Biochemist: The target is the toxin RelG: MYKVLVSEKVEKGIKKIPIQNAKKIVEKINLLAENPRPFGYIKMSGFDNFYRIRVGIYRIIYTIEDEILTVEVVKIDHRRSVYKT

Our starting minibinder has 93 residues: MIIVKTYEQAFVVFERLAVEVVAELKAEDEDFADIEFISMKLNPGHELDIIFNQKLSDDLEDEVHDRLIDKYNAESGGTKPFELGFRFLSPNQ

Modelled complex:
Amino acid sequence: MYKVLVSEKVEKGIKKIPIQNAKKIVEKINLLAENPRPFGYIKMSGFDNFYRIRVGIYRIIYTIEDEILTVEVVKIDHRRSVYKT
Amino acid sequence: MIIVKTYEQAFVVFERLAVEVVAELKAEDEDFADIEFISMKLNPGHELDIIFNQKLSDDLEDEVHDRLIDKYNAESGGTKPFELGFRFLSPNQ
């Protein structure tokens, strides 16, 4: 089991997201404790140890530290609306 | 229905799907007009390296990724047997 850290800034960001999407985001974050590399994850190029998973139009961006079994959620981002929704 | 049990089987399936997805996006979307899929590599670290002729923005990467996962789910019935990740790369890396 990995320890999952979520900062106050990230928690506040989630509270601004519609509740249906926020629930799914929280569920995915909690699942990272069991598996920080779920099917379909992206390892971000150009960044050491940064990963992302998608929840609808949102991205959960996080780091993995395997030596101390820790995941840190860095931010919740979303896709640009300009990309021909 | 396709059943994928190994990373090597995943590589074969997703390489074919990448060809299909990129062809479809190039036909549909001006943002992909100059983008070419070059190759896919099986990474020892549980990732499939998807190599394009240029660096993609996060939005374009996510569009390719979404379509790959959607096609995989349609062919496999949504089976997710193991950890599998992706890295989006270009020749300049």

Where do they meet?

Structural biologist: The binder's third strand pairs with the target's loop around Tyr41 and Lys43, beside target Phe39. Its second helix faces target Arg52, Arg54, Arg59 and Arg79. All structures and binding changes here are computed predictions, not laboratory measurements.

Biochemist: Call the best design so far the parent. Is binding gained or reduced with F14S and D59Y?

Structural biologist: Greatly reduced, in the prediction. Binder Phe14 originally rests against target Phe39, and Asp59 forms salt bridges with target Arg59 and Arg80. The mutant cannot be placed reliably, and either substitution could be responsible.

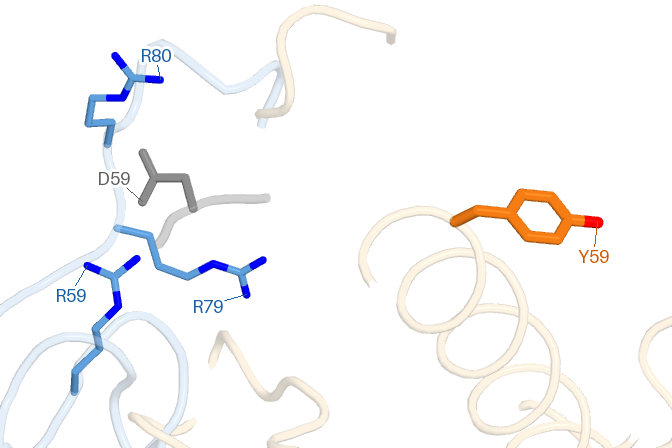
D59Y overlaid on the parent's pose, with the old side chain gray, the new orange, and target Arg59, Arg79 and Arg80 blue. In every panel, a dashed line is a polar contact in that particular model; the text goes by what most predictions agree on, which may be fewer bonds.

Biochemist: True or false: E47M with K80R would cost some binding.

Structural biologist: False; predicted binding is retained. Binder Met47 loses a hydrogen bond to target Tyr41 but still lies against Tyr41 and Lys43. Arg80, like lysine, touches target Phe39. The parent stays.

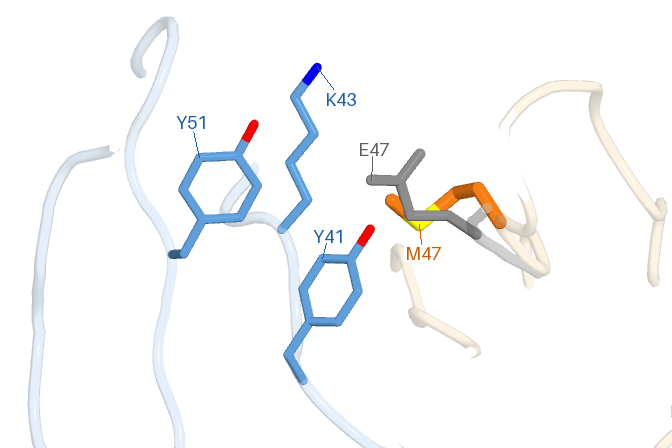
E47M beside target Tyr41 and Lys43.

Biochemist: What's the likely effect of F86D with F88N?

Structural biologist: Likely a large loss, with no dependable pose. The parent's rings cover target Gly40 and Ile42. Small polar replacements probably sacrifice that packing and may destabilize the pairing strand.

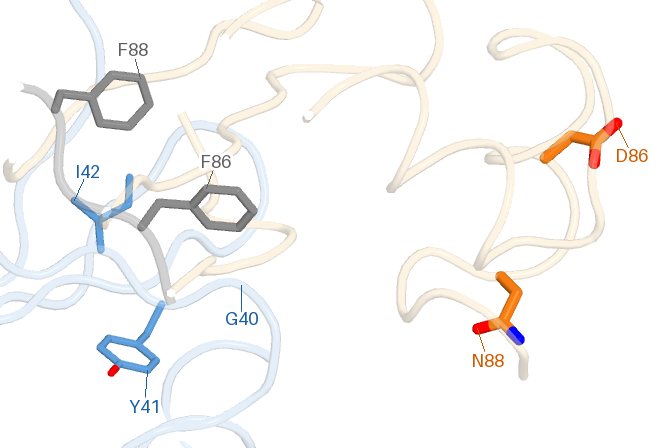
F86D and F88N overlaid on the parent's pose, near target Gly40, Tyr41 and Ile42.

Biochemist: Does L25S with G85E hurt binding?

Structural biologist: Yes, severely, as modelled, leaving the pose uncertain. Binder Leu25 makes no consistent target contact, so serine might weaken the fold. Gly85 grazes target Tyr41, where glutamate may fit poorly.

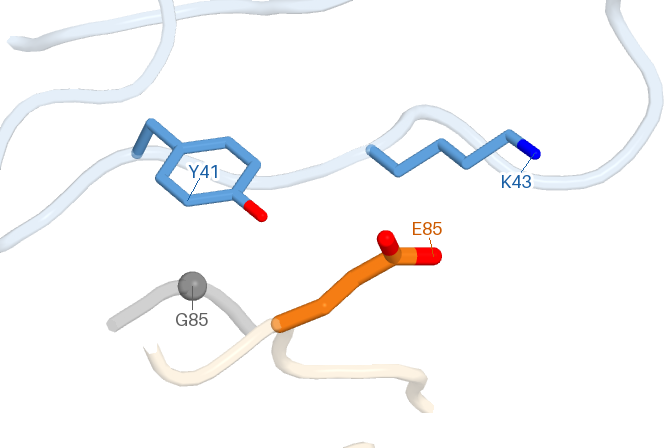
G85E beside target Tyr41 and Lys43.

Biochemist: How would you describe the impact of E83N?

Structural biologist: Positive, by prediction. In this binder loop, glutamate leans on target Asn35 and Arg37. Asparagine keeps the Arg37 contact and hydrogen-bonds to Asn35, which may explain the gain, although binder Phe14 leaves target Phe39. This mutant becomes the parent.

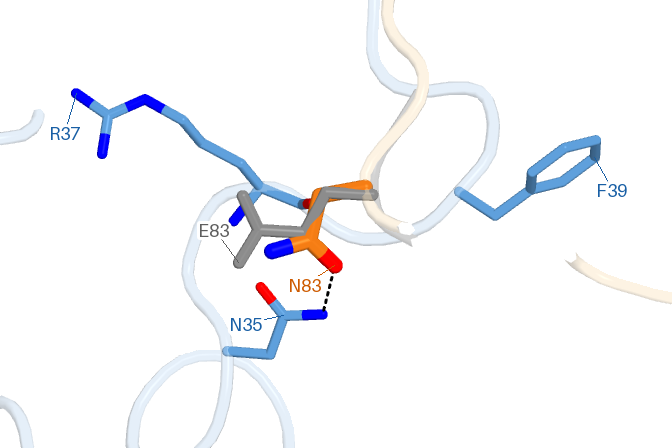
E83N near target Asn35, Arg37 and Phe39.

Biochemist: Will D58M with F82P let the binder engage more strongly?

Structural biologist: Yes, more strongly, the prediction says. Binder Met58 trades a salt bridge with target Arg52 for packing against Arg52 and Arg59, plausibly along their hydrocarbon stems. Pro82 gives up a glancing contact with target Phe39 but may stiffen its loop. Binder Phe14 regains target Phe39, while Asn83 leaves target Arg37. Both substitutions carry forward and share the credit.

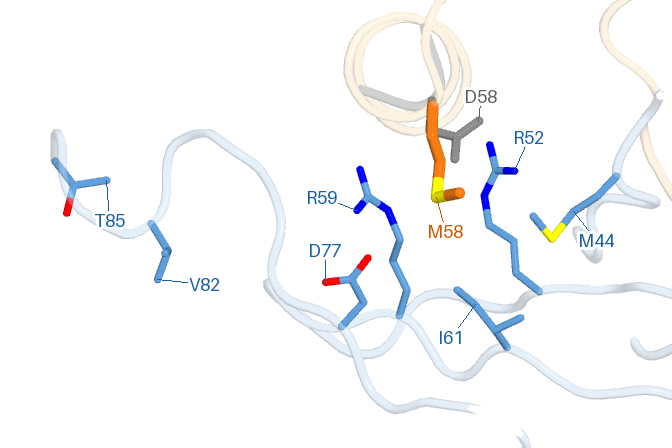
D58M near target Met44, Arg52 and Arg59.

Biochemist: Is binding gained or reduced with G85I and R87W?

Structural biologist: Predicted binding is sharply reduced. Binder Ile85 reaches target Tyr41, Lys43 and Tyr51, and Trp87 still touches target Lys43. However, binder Glu47 and His65 lose their hydrogen bonds to target Tyr41 and Gly40. The added bulk may disturb the fit.

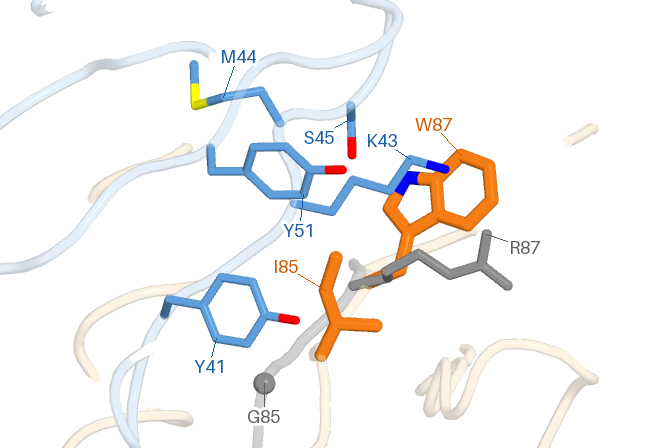
G85I and R87W beside target Tyr41, Lys43 and Tyr51.

Biochemist: True or false: D59Y alone would cost some binding.

Structural biologist: False; computed binding holds, and the parent stays. Tyrosine gives up the salt bridge to target Arg59 and only brushes target Arg80 and Lys84. That bridge seems dispensable, which points toward F14S in the first mutant, though the parent differed.

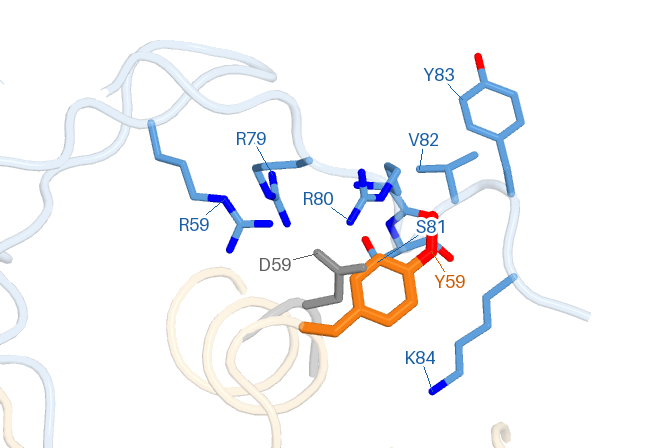
D59Y near target Arg59, Arg80 and Lys84.

Biochemist: What's the likely effect of E47Q with E61Q?

Structural biologist: Likely no real change. Binder Gln47 loses target Tyr41 but keeps Lys43, while Gln61 replaces a salt bridge to target Arg52 with a hydrogen bond. Neither charge appears essential, and neither substitution is kept.

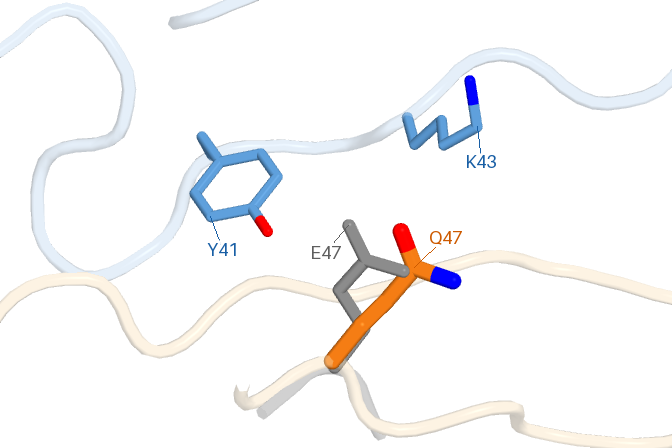
E47Q beside target Tyr41 and Lys43.

Biochemist: Does D59E with D62Y hurt binding?

Structural biologist: Yes, a large loss is predicted. Binder Asp62 pairs with target Arg52 and Arg59. Tyrosine touches both and hydrogen-bonds to target Asp77, but cannot offset their charge. Binder Glu59 switches to target Arg80, and binder Met58 loses its arginine packing. Lost charge and crowding may both contribute.

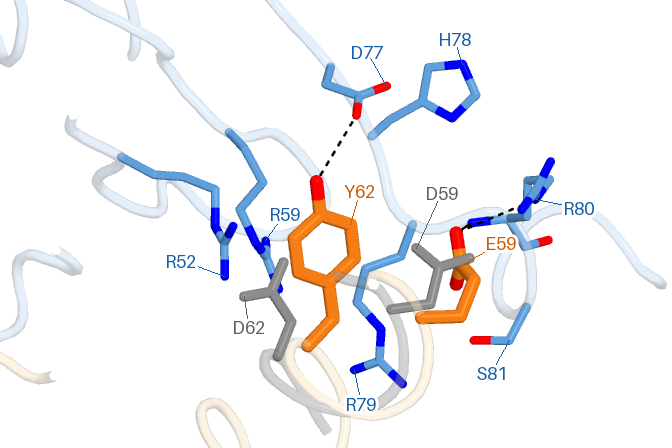
D62Y and D59E among target Arg52, Arg59, Asp77 and Arg80.

Biochemist: How would you describe the impact of G45H with E63Q?

Structural biologist: Positive, as computed, so both join the parent. Binder position 45 skims target Tyr41 before and after, while position 63 loses a faint contact with target Arg79. The contacts don't explain this gain.

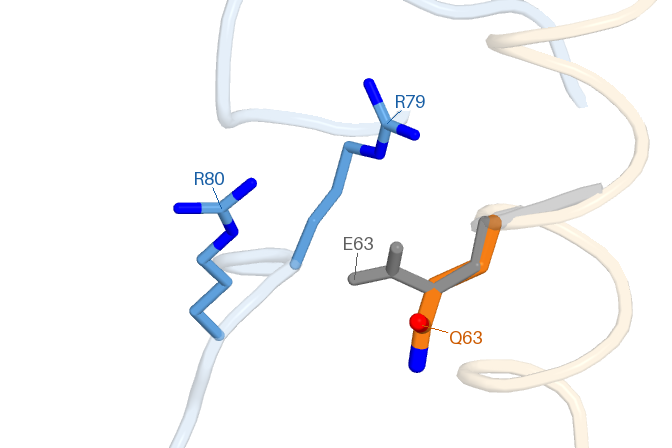
E63Q near target Arg79 and Arg80.

Biochemist: Will D59E with D62Q let the binder engage more strongly?

Structural biologist: No, less strongly, by prediction. Binder Glu59 preserves the bridge to target Arg59, but position 62 exchanges bridges to target Arg52, Arg59 and Arg79 for a hydrogen bond to Arg52. That suggests its charge matters. Binder Asn83 also shifts from target Asn35 to the Phe39 backbone.

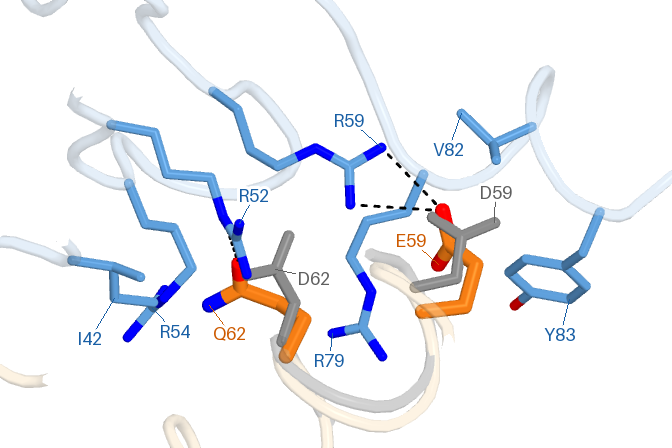
D62Q and D59E among target Arg52, Arg59 and Arg79.

Biochemist: Is binding gained or reduced with D59H and F88L?

Structural biologist: Neither; modelled binding is about unchanged. Binder His59 drops the bridge to target Arg59 and touches target Val82. Leu88 loses a backbone hydrogen bond to target Ser45 but still covers Ile42, so another hydrophobic residue apparently serves. The parent stays.

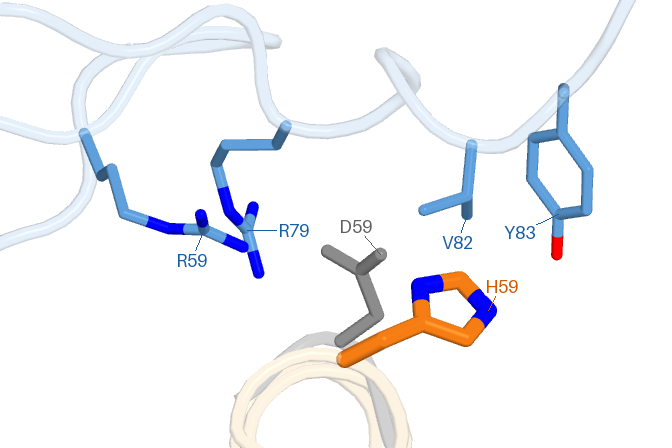
D59H near target Arg59 and Val82.

Biochemist: True or false: M58D with H65A would cost some binding.

Structural biologist: True, predicted binding drops. Binder Asp58 recovers its bridge to target Arg52 but loses contact with Arg59. Ala65 forfeits histidine's hydrogen bond to the target's Gly40 backbone and its snug fit against Gly40 and Ile42. Either could account for the loss.

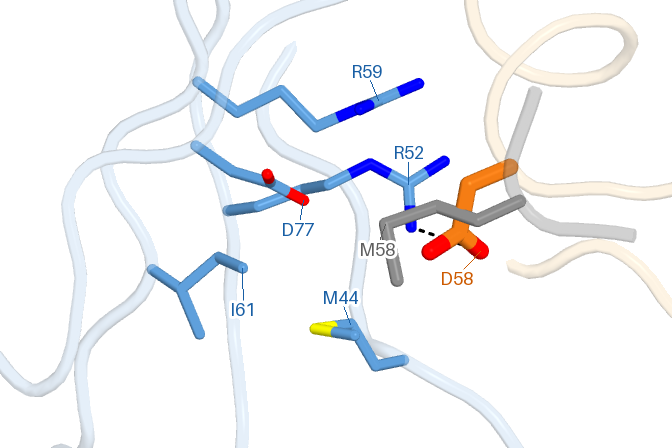
M58D near target Arg52, Arg59 and Asp77.

Biochemist: What's the likely effect of G85D with R87W?

Structural biologist: Likely a large loss, with no trustworthy pose. In the parent, Gly85 lies near target Tyr41, and Arg87 against target Lys43. Every mutant replacing Gly85 fares badly, suggesting little room there, though each carries another substitution.

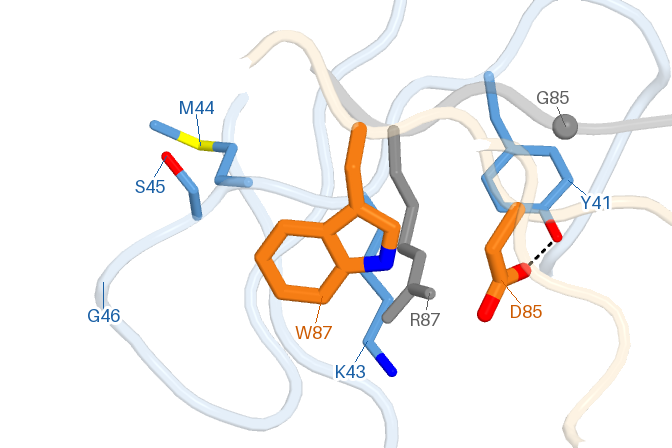
G85D and R87W beside target Tyr41 and Lys43.

Biochemist: Does Q54K with M58E hurt binding?

Structural biologist: Yes, it is expected to. Binder position 54 has no lasting target contact either way. Glu58 still touches target Arg52 but leaves Arg59 and sits near target Asp77, where like charges probably repel.

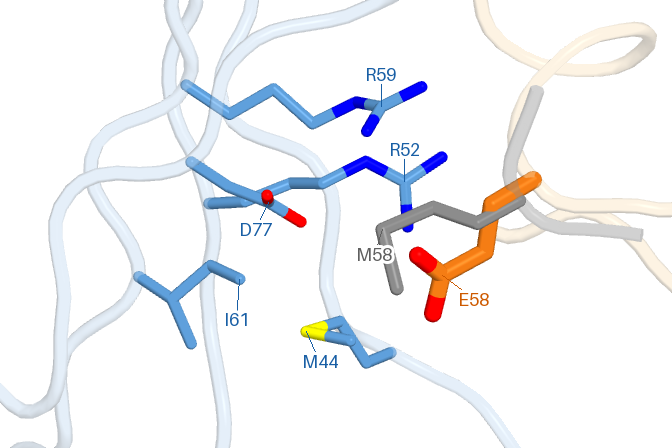
M58E near target Arg52, Arg59 and Asp77.

Biochemist: How would you describe the impact of F86Y?

Structural biologist: Negative, in the prediction. Binder Tyr86 keeps the packing against target Gly40 and the backbone bonds to Tyr41 and Lys43. Elsewhere, binder Tyr72 leaves target Phe39, and Asn83 swaps target Asn35 for the Phe39 backbone. Accommodating the hydroxyl may shift its surroundings.

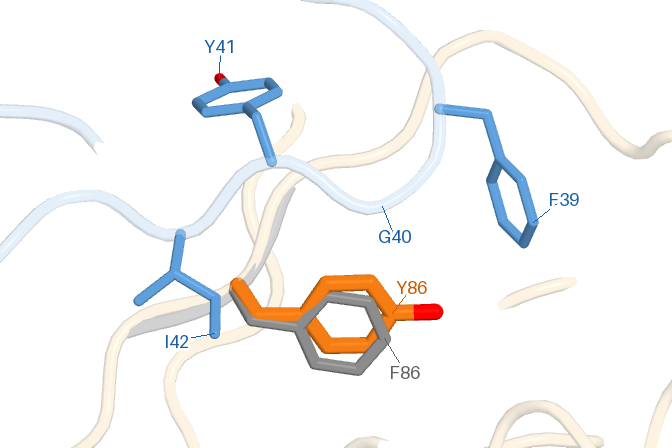
F86Y beside target Phe39, Gly40, Tyr41 and Ile42.

Biochemist: Which design ranks best overall?

Structural biologist: The one carrying G45H, D58M, E63Q, F82P and E83N, predicted to bind far better than the start: MIIVKTYEQAFVVFERLAVEVVAELKAEDEDFADIEFISMKLNPHHELDIIFNQKLSMDLEDQVHDRLIDKYNAESGGTKPPNLGFRFLSPNQ

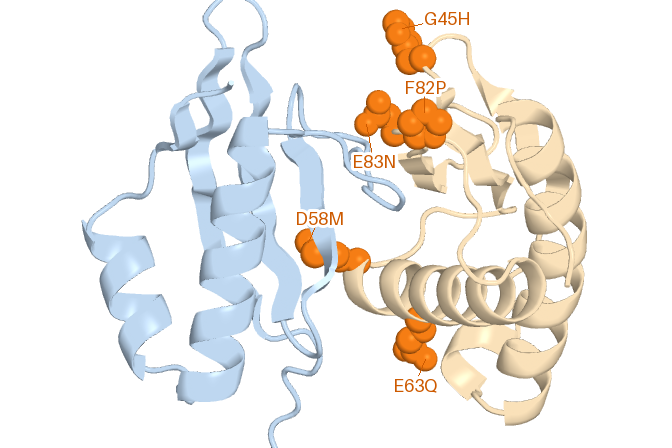
The final complex, with the target pale blue, the binder pale orange, and side chains differing from the start as orange spheres.

Biochemist: So what does RelG want from a binder?

Structural biologist: The predictions favor a strand paired with the target's Gly40 to Lys43 backbone, with binder glycine at 85, phenylalanine at 86 and a hydrophobic residue at 88. Binder Phe14, Ile69, Tyr72 and Leu84 surround target Phe39, and asparagine at 83 suits target Asn35.

On the binder's helix, they favor Asp62 facing the target's arginines, methionine over an acid at 58, and histidine at 65, though these preferences come from paired substitutions. Binder Asp66 also bridges target arginines but is never varied. Positions 47, 59 and 61 look tolerant.

The predictions argue against added bulk at 85 and 87, small polar residues at 86 and 88, a hydroxyl on the ring at 86, and removing the charge at 62.